# Mutations in a minibinder against leucyl/phenylalanyl-tRNA–protein transferase

The target was a bacterial leucyl/phenylalanyl-tRNA–protein transferase. Its site comprised β-strands, neighboring loops and a short helical stretch, with both hydrophobic and charged residues.

Target sequence: MRPIQRIRDEDGIPVSPARVLRSYMERCFPMSDHREGKIFWVRPTERAIITWDCYRIPRSLRRSLKKTTLRFTTDVAFGAVIEACAARHETWISHDIEQLFRQLHNIGLAHSVEAWDEAGRLVGGIYGLVVGGIFAGESMFHLETGAGKMCIVALIEHLQSLGFSALDCQQQTPHMEMFGAQLIRDDVYSMMVASSTPPGGWDESRFPAHPG

Starting 69-residue minibinder: PLENEEVRKFLKEKGIKVEDLEKLKPDIFIYRSKGKEYEAFLYLIEEGRFVFIAIDKDENLVKIALLEV

This is the structural model for those sequences.
């Protein structure tokens, strides 16, 4: 029997993928203060949410999408995406958090979108977690201007095709606001999750080859 | 939470001026530990550095951390 490394939070309590999922359903998520740090738990008082009736693609981004030579995929390189997000000196994505999300990916609950250049290099990506009928976007990166935003467009189109209700952006930023994100209170978010219908699965064959 | 003496000691030990945080609007969170909930503040002090502060209802320090990128 192979030894199993046990992840524990800062209070010494075991953390499993199942506990992470239950915590997200309770609107709590894990954070760490450095790569080797222990997990602690927080609940935002407000979240930036994109619902499909509010979703907008900025005009300049729509033009860029028509001209782009980037290729977009889902779930081809989840490990590379989360590693790239952590490598940009973001301390809240500890090794423990990364390992938990890799496990969530392996059981079909965490997913990624990738942007590839003509040379086959990974130049942008986003990953997140299925929370009922809402997708919680966790982090994103880009190595080419606009690659991350294009991944968001591809992700949202995929979420719509799969029957998700909304994208949880977590933080309101000018970029997310341009996509139509709106800041909502935690109690409203709680009702949205509770009333959402989980999709049947992450059908990669429905992923948009040409987002926009 | 910046008036708390333990917070000020932590900032001084890390070489962070409290005046730099006083200019900022922190993000507000609920910190959960051992079955209790506390108000928490996340200050973006410069590129790649954040200060996280959680306090109880009497403004006693519960948790403080420097988040580095």

All structures and outcomes were computed rather than measured, so changes in binding reflect how a model judged each predicted interface. Each variant was built on and compared with the parent, the best design at that point. Mutations always refer to the binder.

## 1. I30V + E37K

I30V + E37K ranked lower than the starting design. Binder I30 had packed against target R43, with which binder E37 formed a salt bridge. Reversing that charge may have caused repulsion, but the variant could not be placed reliably.

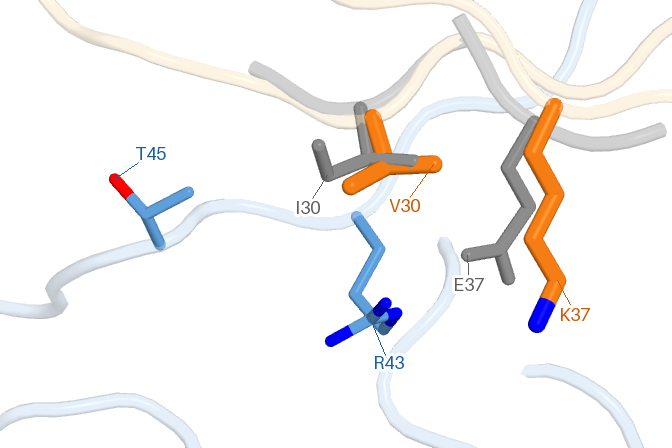
I30V + E37K near target R43 and T45, with old side chains gray, new ones orange and target residues blue. Here and below, any dashes link polar atoms that lie close in one sampled model; the text follows the consensus of the predictions, so the two can differ.

## 2. F29R + L66V

With F29R + L66V, the modelled interaction weakened. Binder F29 had rested against target F29, V42 and P44, while binder L66 only grazed target D33. The new pose was uncertain, but arginine plausibly suited that hydrophobic patch poorly.

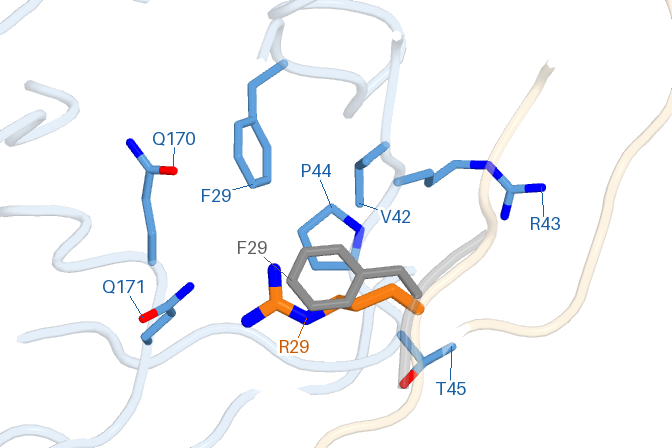
F29R beside target F29, V42 and P44.

## 3. Y31N + K63Y

Y31N + K63Y ranked far lower. Binder Y31 and K63 had both packed against target F40 and engaged target E10, through a hydrogen bond and a salt bridge respectively. No dependable pose emerged, perhaps because both supports were changed together.

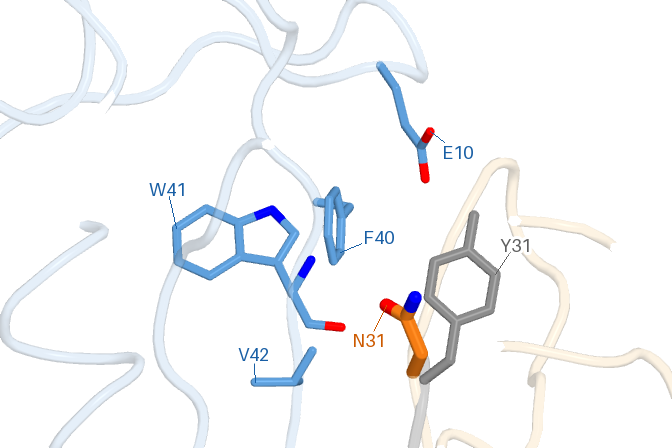
Y31N near target E10 and F40.

## 4. E68L + V69K

E68L + V69K greatly improved the modelled interface and became the parent. Binder position 68 exchanged backbone hydrogen bonds with target T91 for backbone pairing with target D33. Whereas binder V69 had contacted target H89 and E90, lysine lay against target R88, H89 and T91 and hydrogen-bonded to the R88 backbone. The tail apparently found a better fit, though neither mutation was isolated.

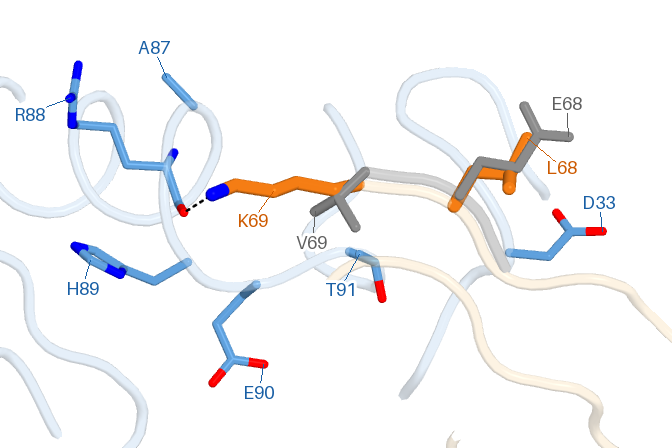
E68L + V69K with target D33, R88, H89, E90 and T91.

## 5. K63N + L68I

The modelled interface deteriorated sharply with K63N + L68I. Asparagine, shorter and uncharged, lost the salt bridge to target E10 and most contact with target F40. Binder I68 packed against target E90 instead of pairing with target D33. Either loss could have contributed.

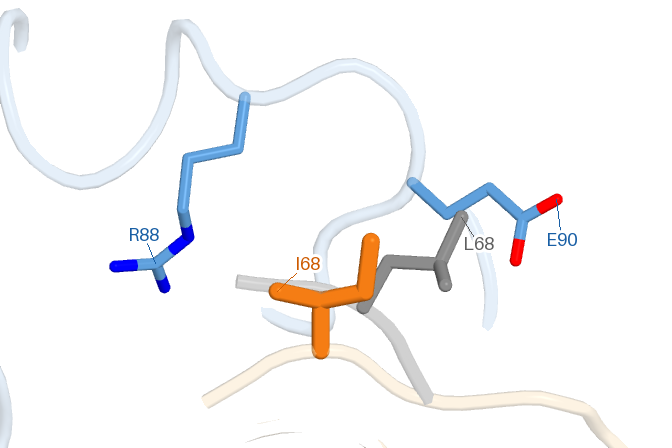
L68I near target R88 and E90, with the old binder overlaid on the new pose.

## 6. L66Y + K69S

L66Y + K69S ranked about level with the parent, which was kept. Binder position 66 still only brushed target D33. Serine gave up lysine's contacts with target R88, H89 and T91, suggesting that these were dispensable.

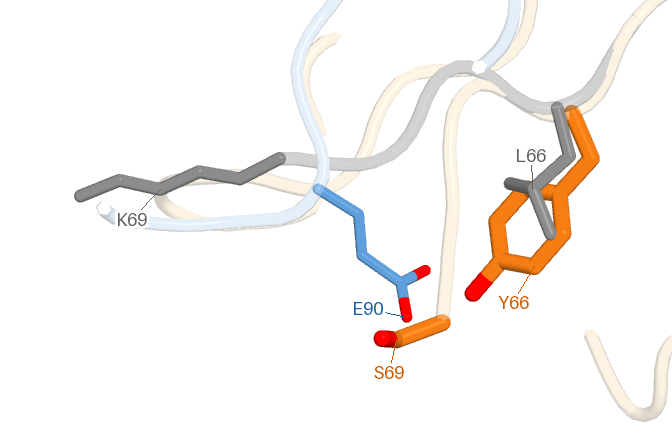
L66Y + K69S near target E90, with the old binder overlaid on the new pose.

## 7. F29Y + F52D

F29Y + F52D was expected to hurt binding severely. Binder F52 had packed against target F40 and V42, adjoining the patch covered by binder F29. A carboxylate on this nonpolar surface was probably costly, although there was no reliable pose to inspect.

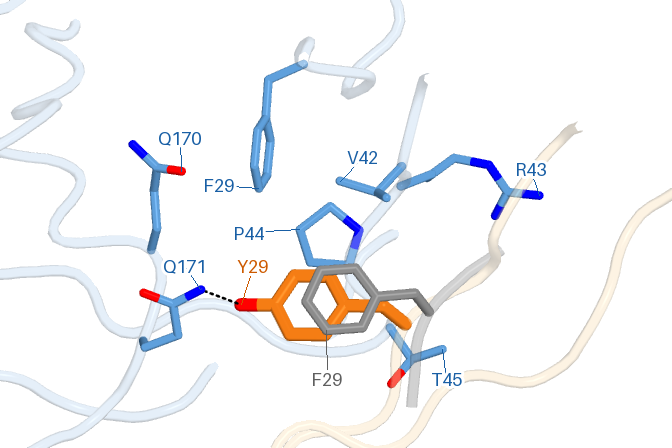
F29Y near target F29, V42, P44 and Q171.

## 8. I30R + K36E

I30R + K36E ranked lower. Binder R30 retained backbone pairing and packing with target R43, and binder position 36 had no persistent contact before or after. The contacts did not explain the decline.

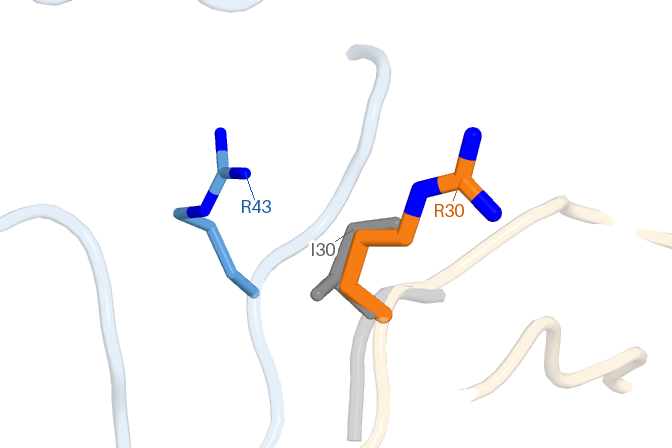
I30R beside target R43.

## 9. I30R + L68K

I30R + L68K weakened the modelled interaction. Binder R30 again preserved the contacts with target R43, while binder K68 lost backbone pairing with target D33. That loss may have mattered, as might placing one arginine beside another, a feature shared with the previous variant.

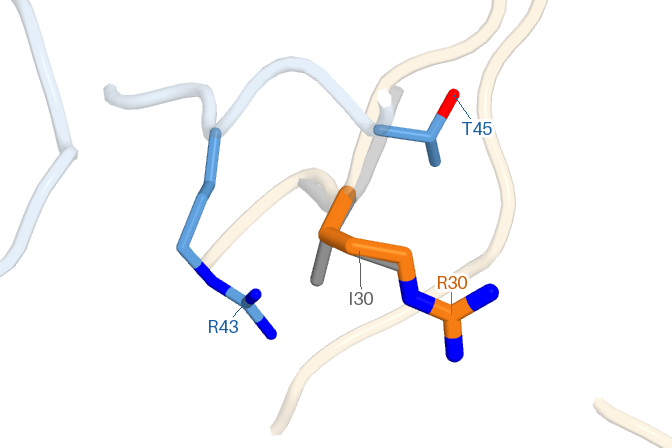
I30R with target R43 and T45.

## 10. F29L + R32F

With F29L + R32F, the modelled interaction grew stronger, and both mutations were carried forward. Binder L29 still covered target V42 and P44. Binder R32 had formed a salt bridge with target E26 but sat near the positive target R43. Phenylalanine kept the backbone pairing with target W41 and packed against target C28, W41, V42 and R43. Broader packing and relief of repulsion may have outweighed the lost salt bridge.

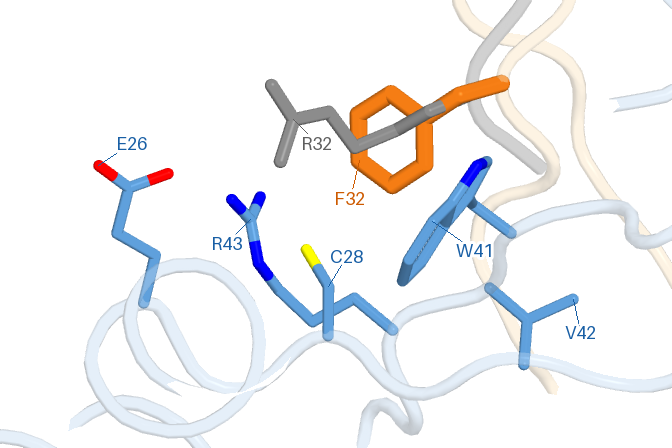
R32F among target E26, C28, W41, V42 and R43.

## 11. I28S + K63Y

I28S + K63Y ranked below the new parent. Binder S28 kept the contacts with target T45 and added a hydrogen bond. Binder Y63 stayed against target F40 but traded the salt bridge to target E10 for a hydrogen bond to target D33, possibly a poor exchange.

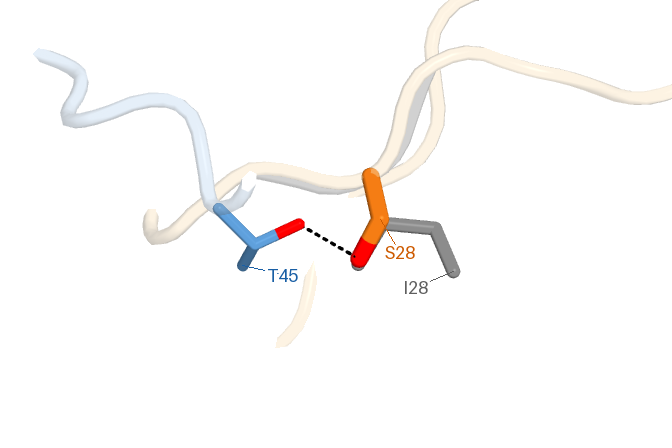
I28S beside target T45.

## 12. L29Y + K34H

L29Y + K34H left the ranking essentially unchanged and was not retained. Binder Y29 still covered target V42 and P44 and hydrogen-bonded to target Q171, while binder H34 added contacts with target D11. Packing lost elsewhere may have offset these gains. Tolerance of tyrosine here pointed to F52D as the likelier problem in variant 7.

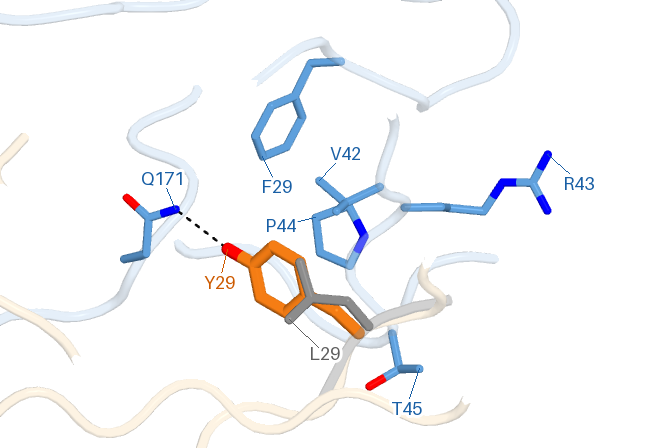
L29Y with target V42, R43, P44 and Q171.

## 13. F32V + G48I

The modelled interface deteriorated with F32V + G48I. Binder V32 kept its backbone pairing with target W41 but lost the ring's packing, consistent with a need for bulk there. Binder position 48 lost only a marginal contact with target E90.

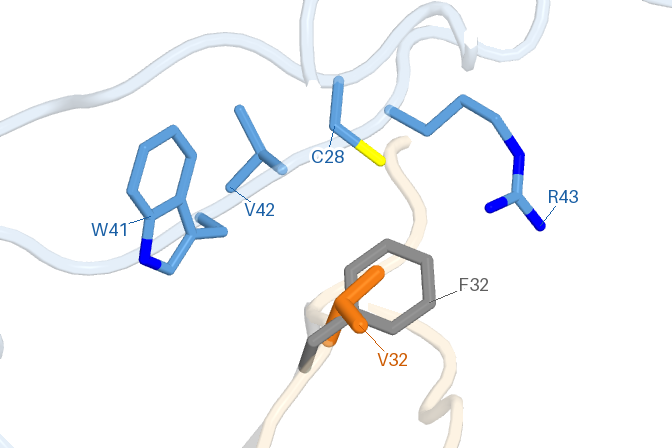
F32V near target C28, W41, V42 and R43.

## 14. K34W + K63M

K34W + K63M was expected to hurt binding. Binder W34 added packing and a hydrogen bond with target D11. Binder M63 still contacted target F40 but could not form the salt bridge with target E10, suggesting that a long side chain without the charge was insufficient.

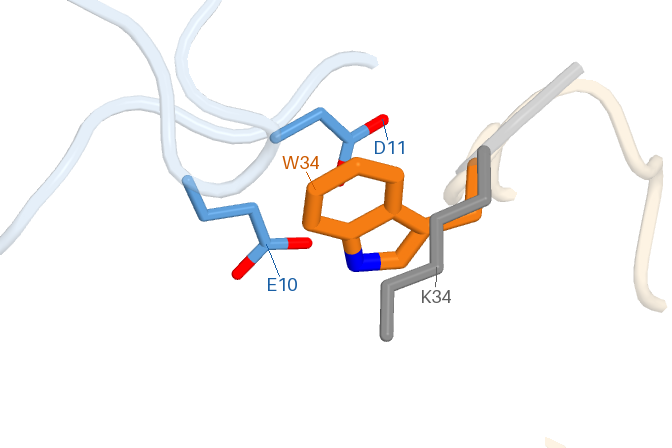
K34W beside target E10 and D11.

## 15. D27Q + S33R

D27Q + S33R ranked higher and became the parent. Both original residues had made only glancing contact. Binder Q27 hydrogen-bonded to the backbones of target E46 and Q170. Binder R33 formed a salt bridge with target D11, packed against target E10 and bonded to its backbone. Longer reach and a charge complementary to this acidic loop plausibly helped, though the contributions could not be separated.

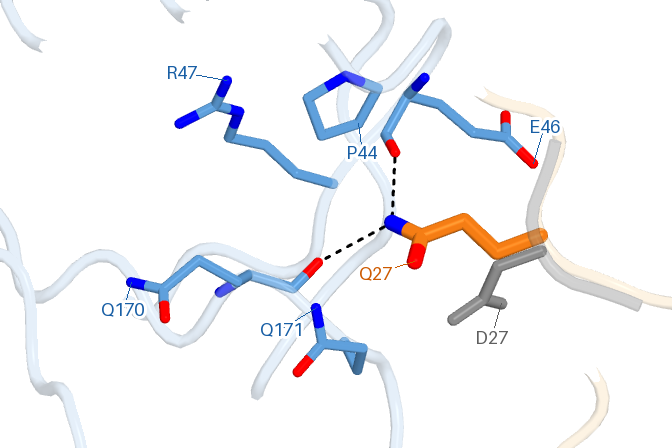
D27Q near target E46, Q170 and Q171.

## 16. F50Q + K69F

F50Q + K69F made little difference to the ranking, so the parent stood. Binder Q50 replaced packing against target Q171 with a hydrogen bond. Binder F69 lost lysine's hydrogen bonds to target R88, E138 and Q170, again suggesting a tolerant terminus.

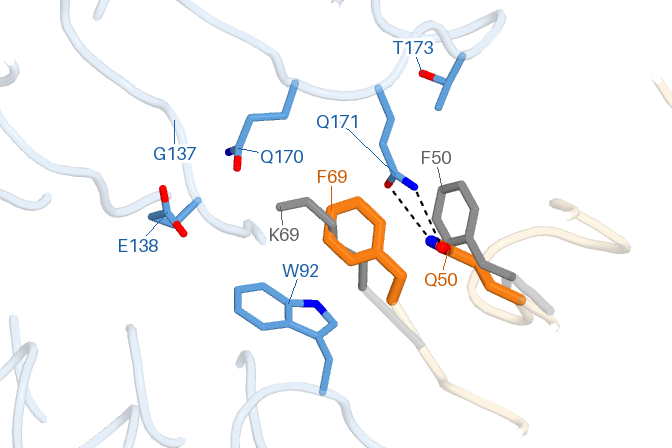
F50Q + K69F with target W92, E138, Q170 and Q171.

## 17. L29M + K69R

With L29M + K69R, the modelled interaction held steady, and the parent was kept. Methionine covered target V42 and P44 as leucine had. Binder R69 exchanged lysine's contacts for packing against target H89, while binder L68 gained backbone bonds with target T91, perhaps in compensation.

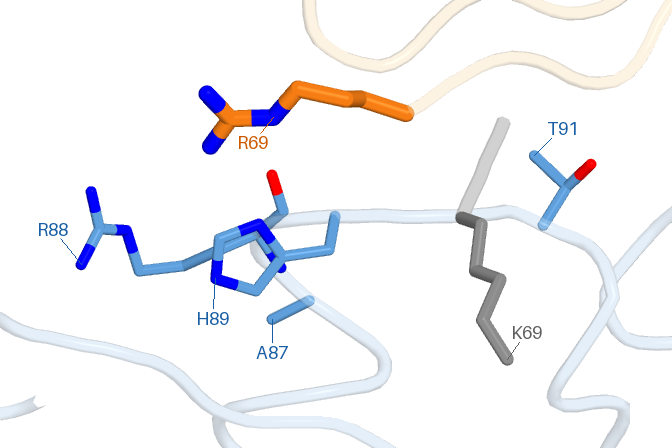
K69R near target R88, H89 and T91, with the old binder overlaid on the new pose.

## Final design and target preferences

Variant 15 was the best design and ranked far above the start. It carried D27Q + F29L + R32F + S33R + E68L + V69K.

Final sequence: PLENEEVRKFLKEKGIKVEDLEKLKPQILIYFRKGKEYEAFLYLIEEGRFVFIAIDKDENLVKIALLLK

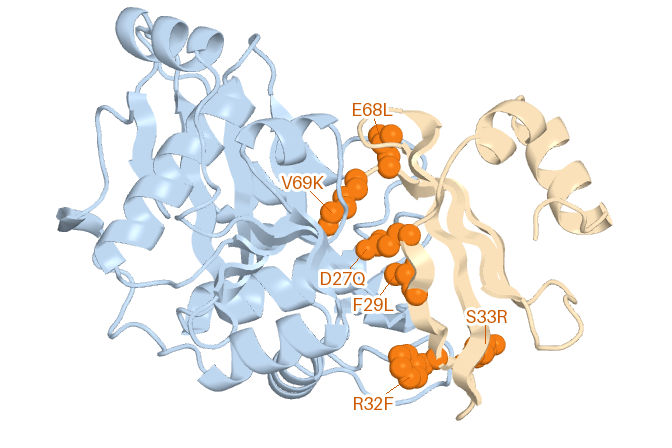
The final complex, with the target pale blue, the binder pale orange and side chains that differ from the start as orange spheres.

The predictions favored a binder strand whose backbone at positions 28, 30 and 32 paired with target T45, R43 and W41. Side-chain preferences were inferred, since all mutations came in pairs. Binder position 29 suited leucine, methionine or tyrosine over target V42 and P44. Phenylalanine suited binder position 32, against target C28 and W41, and binder position 52, against target F40 and V42.

Around the acidic target E10 and D11, the predictions favored binder Y31 and the positively charged R33 and K63. Binder Q27 supplied hydrogen bonds to the target backbone. In the binder's tail, leucine was preferred at position 68, whereas position 69 accepted varied side chains.

The predictions argued against arginine at binder position 29 or 30, aspartate at 52, reversing the charge at 37 and shrinking 31 or 32. Most consistently, every variant that replaced binder K63 ranked lower, even when it gained hydrogen bonds elsewhere.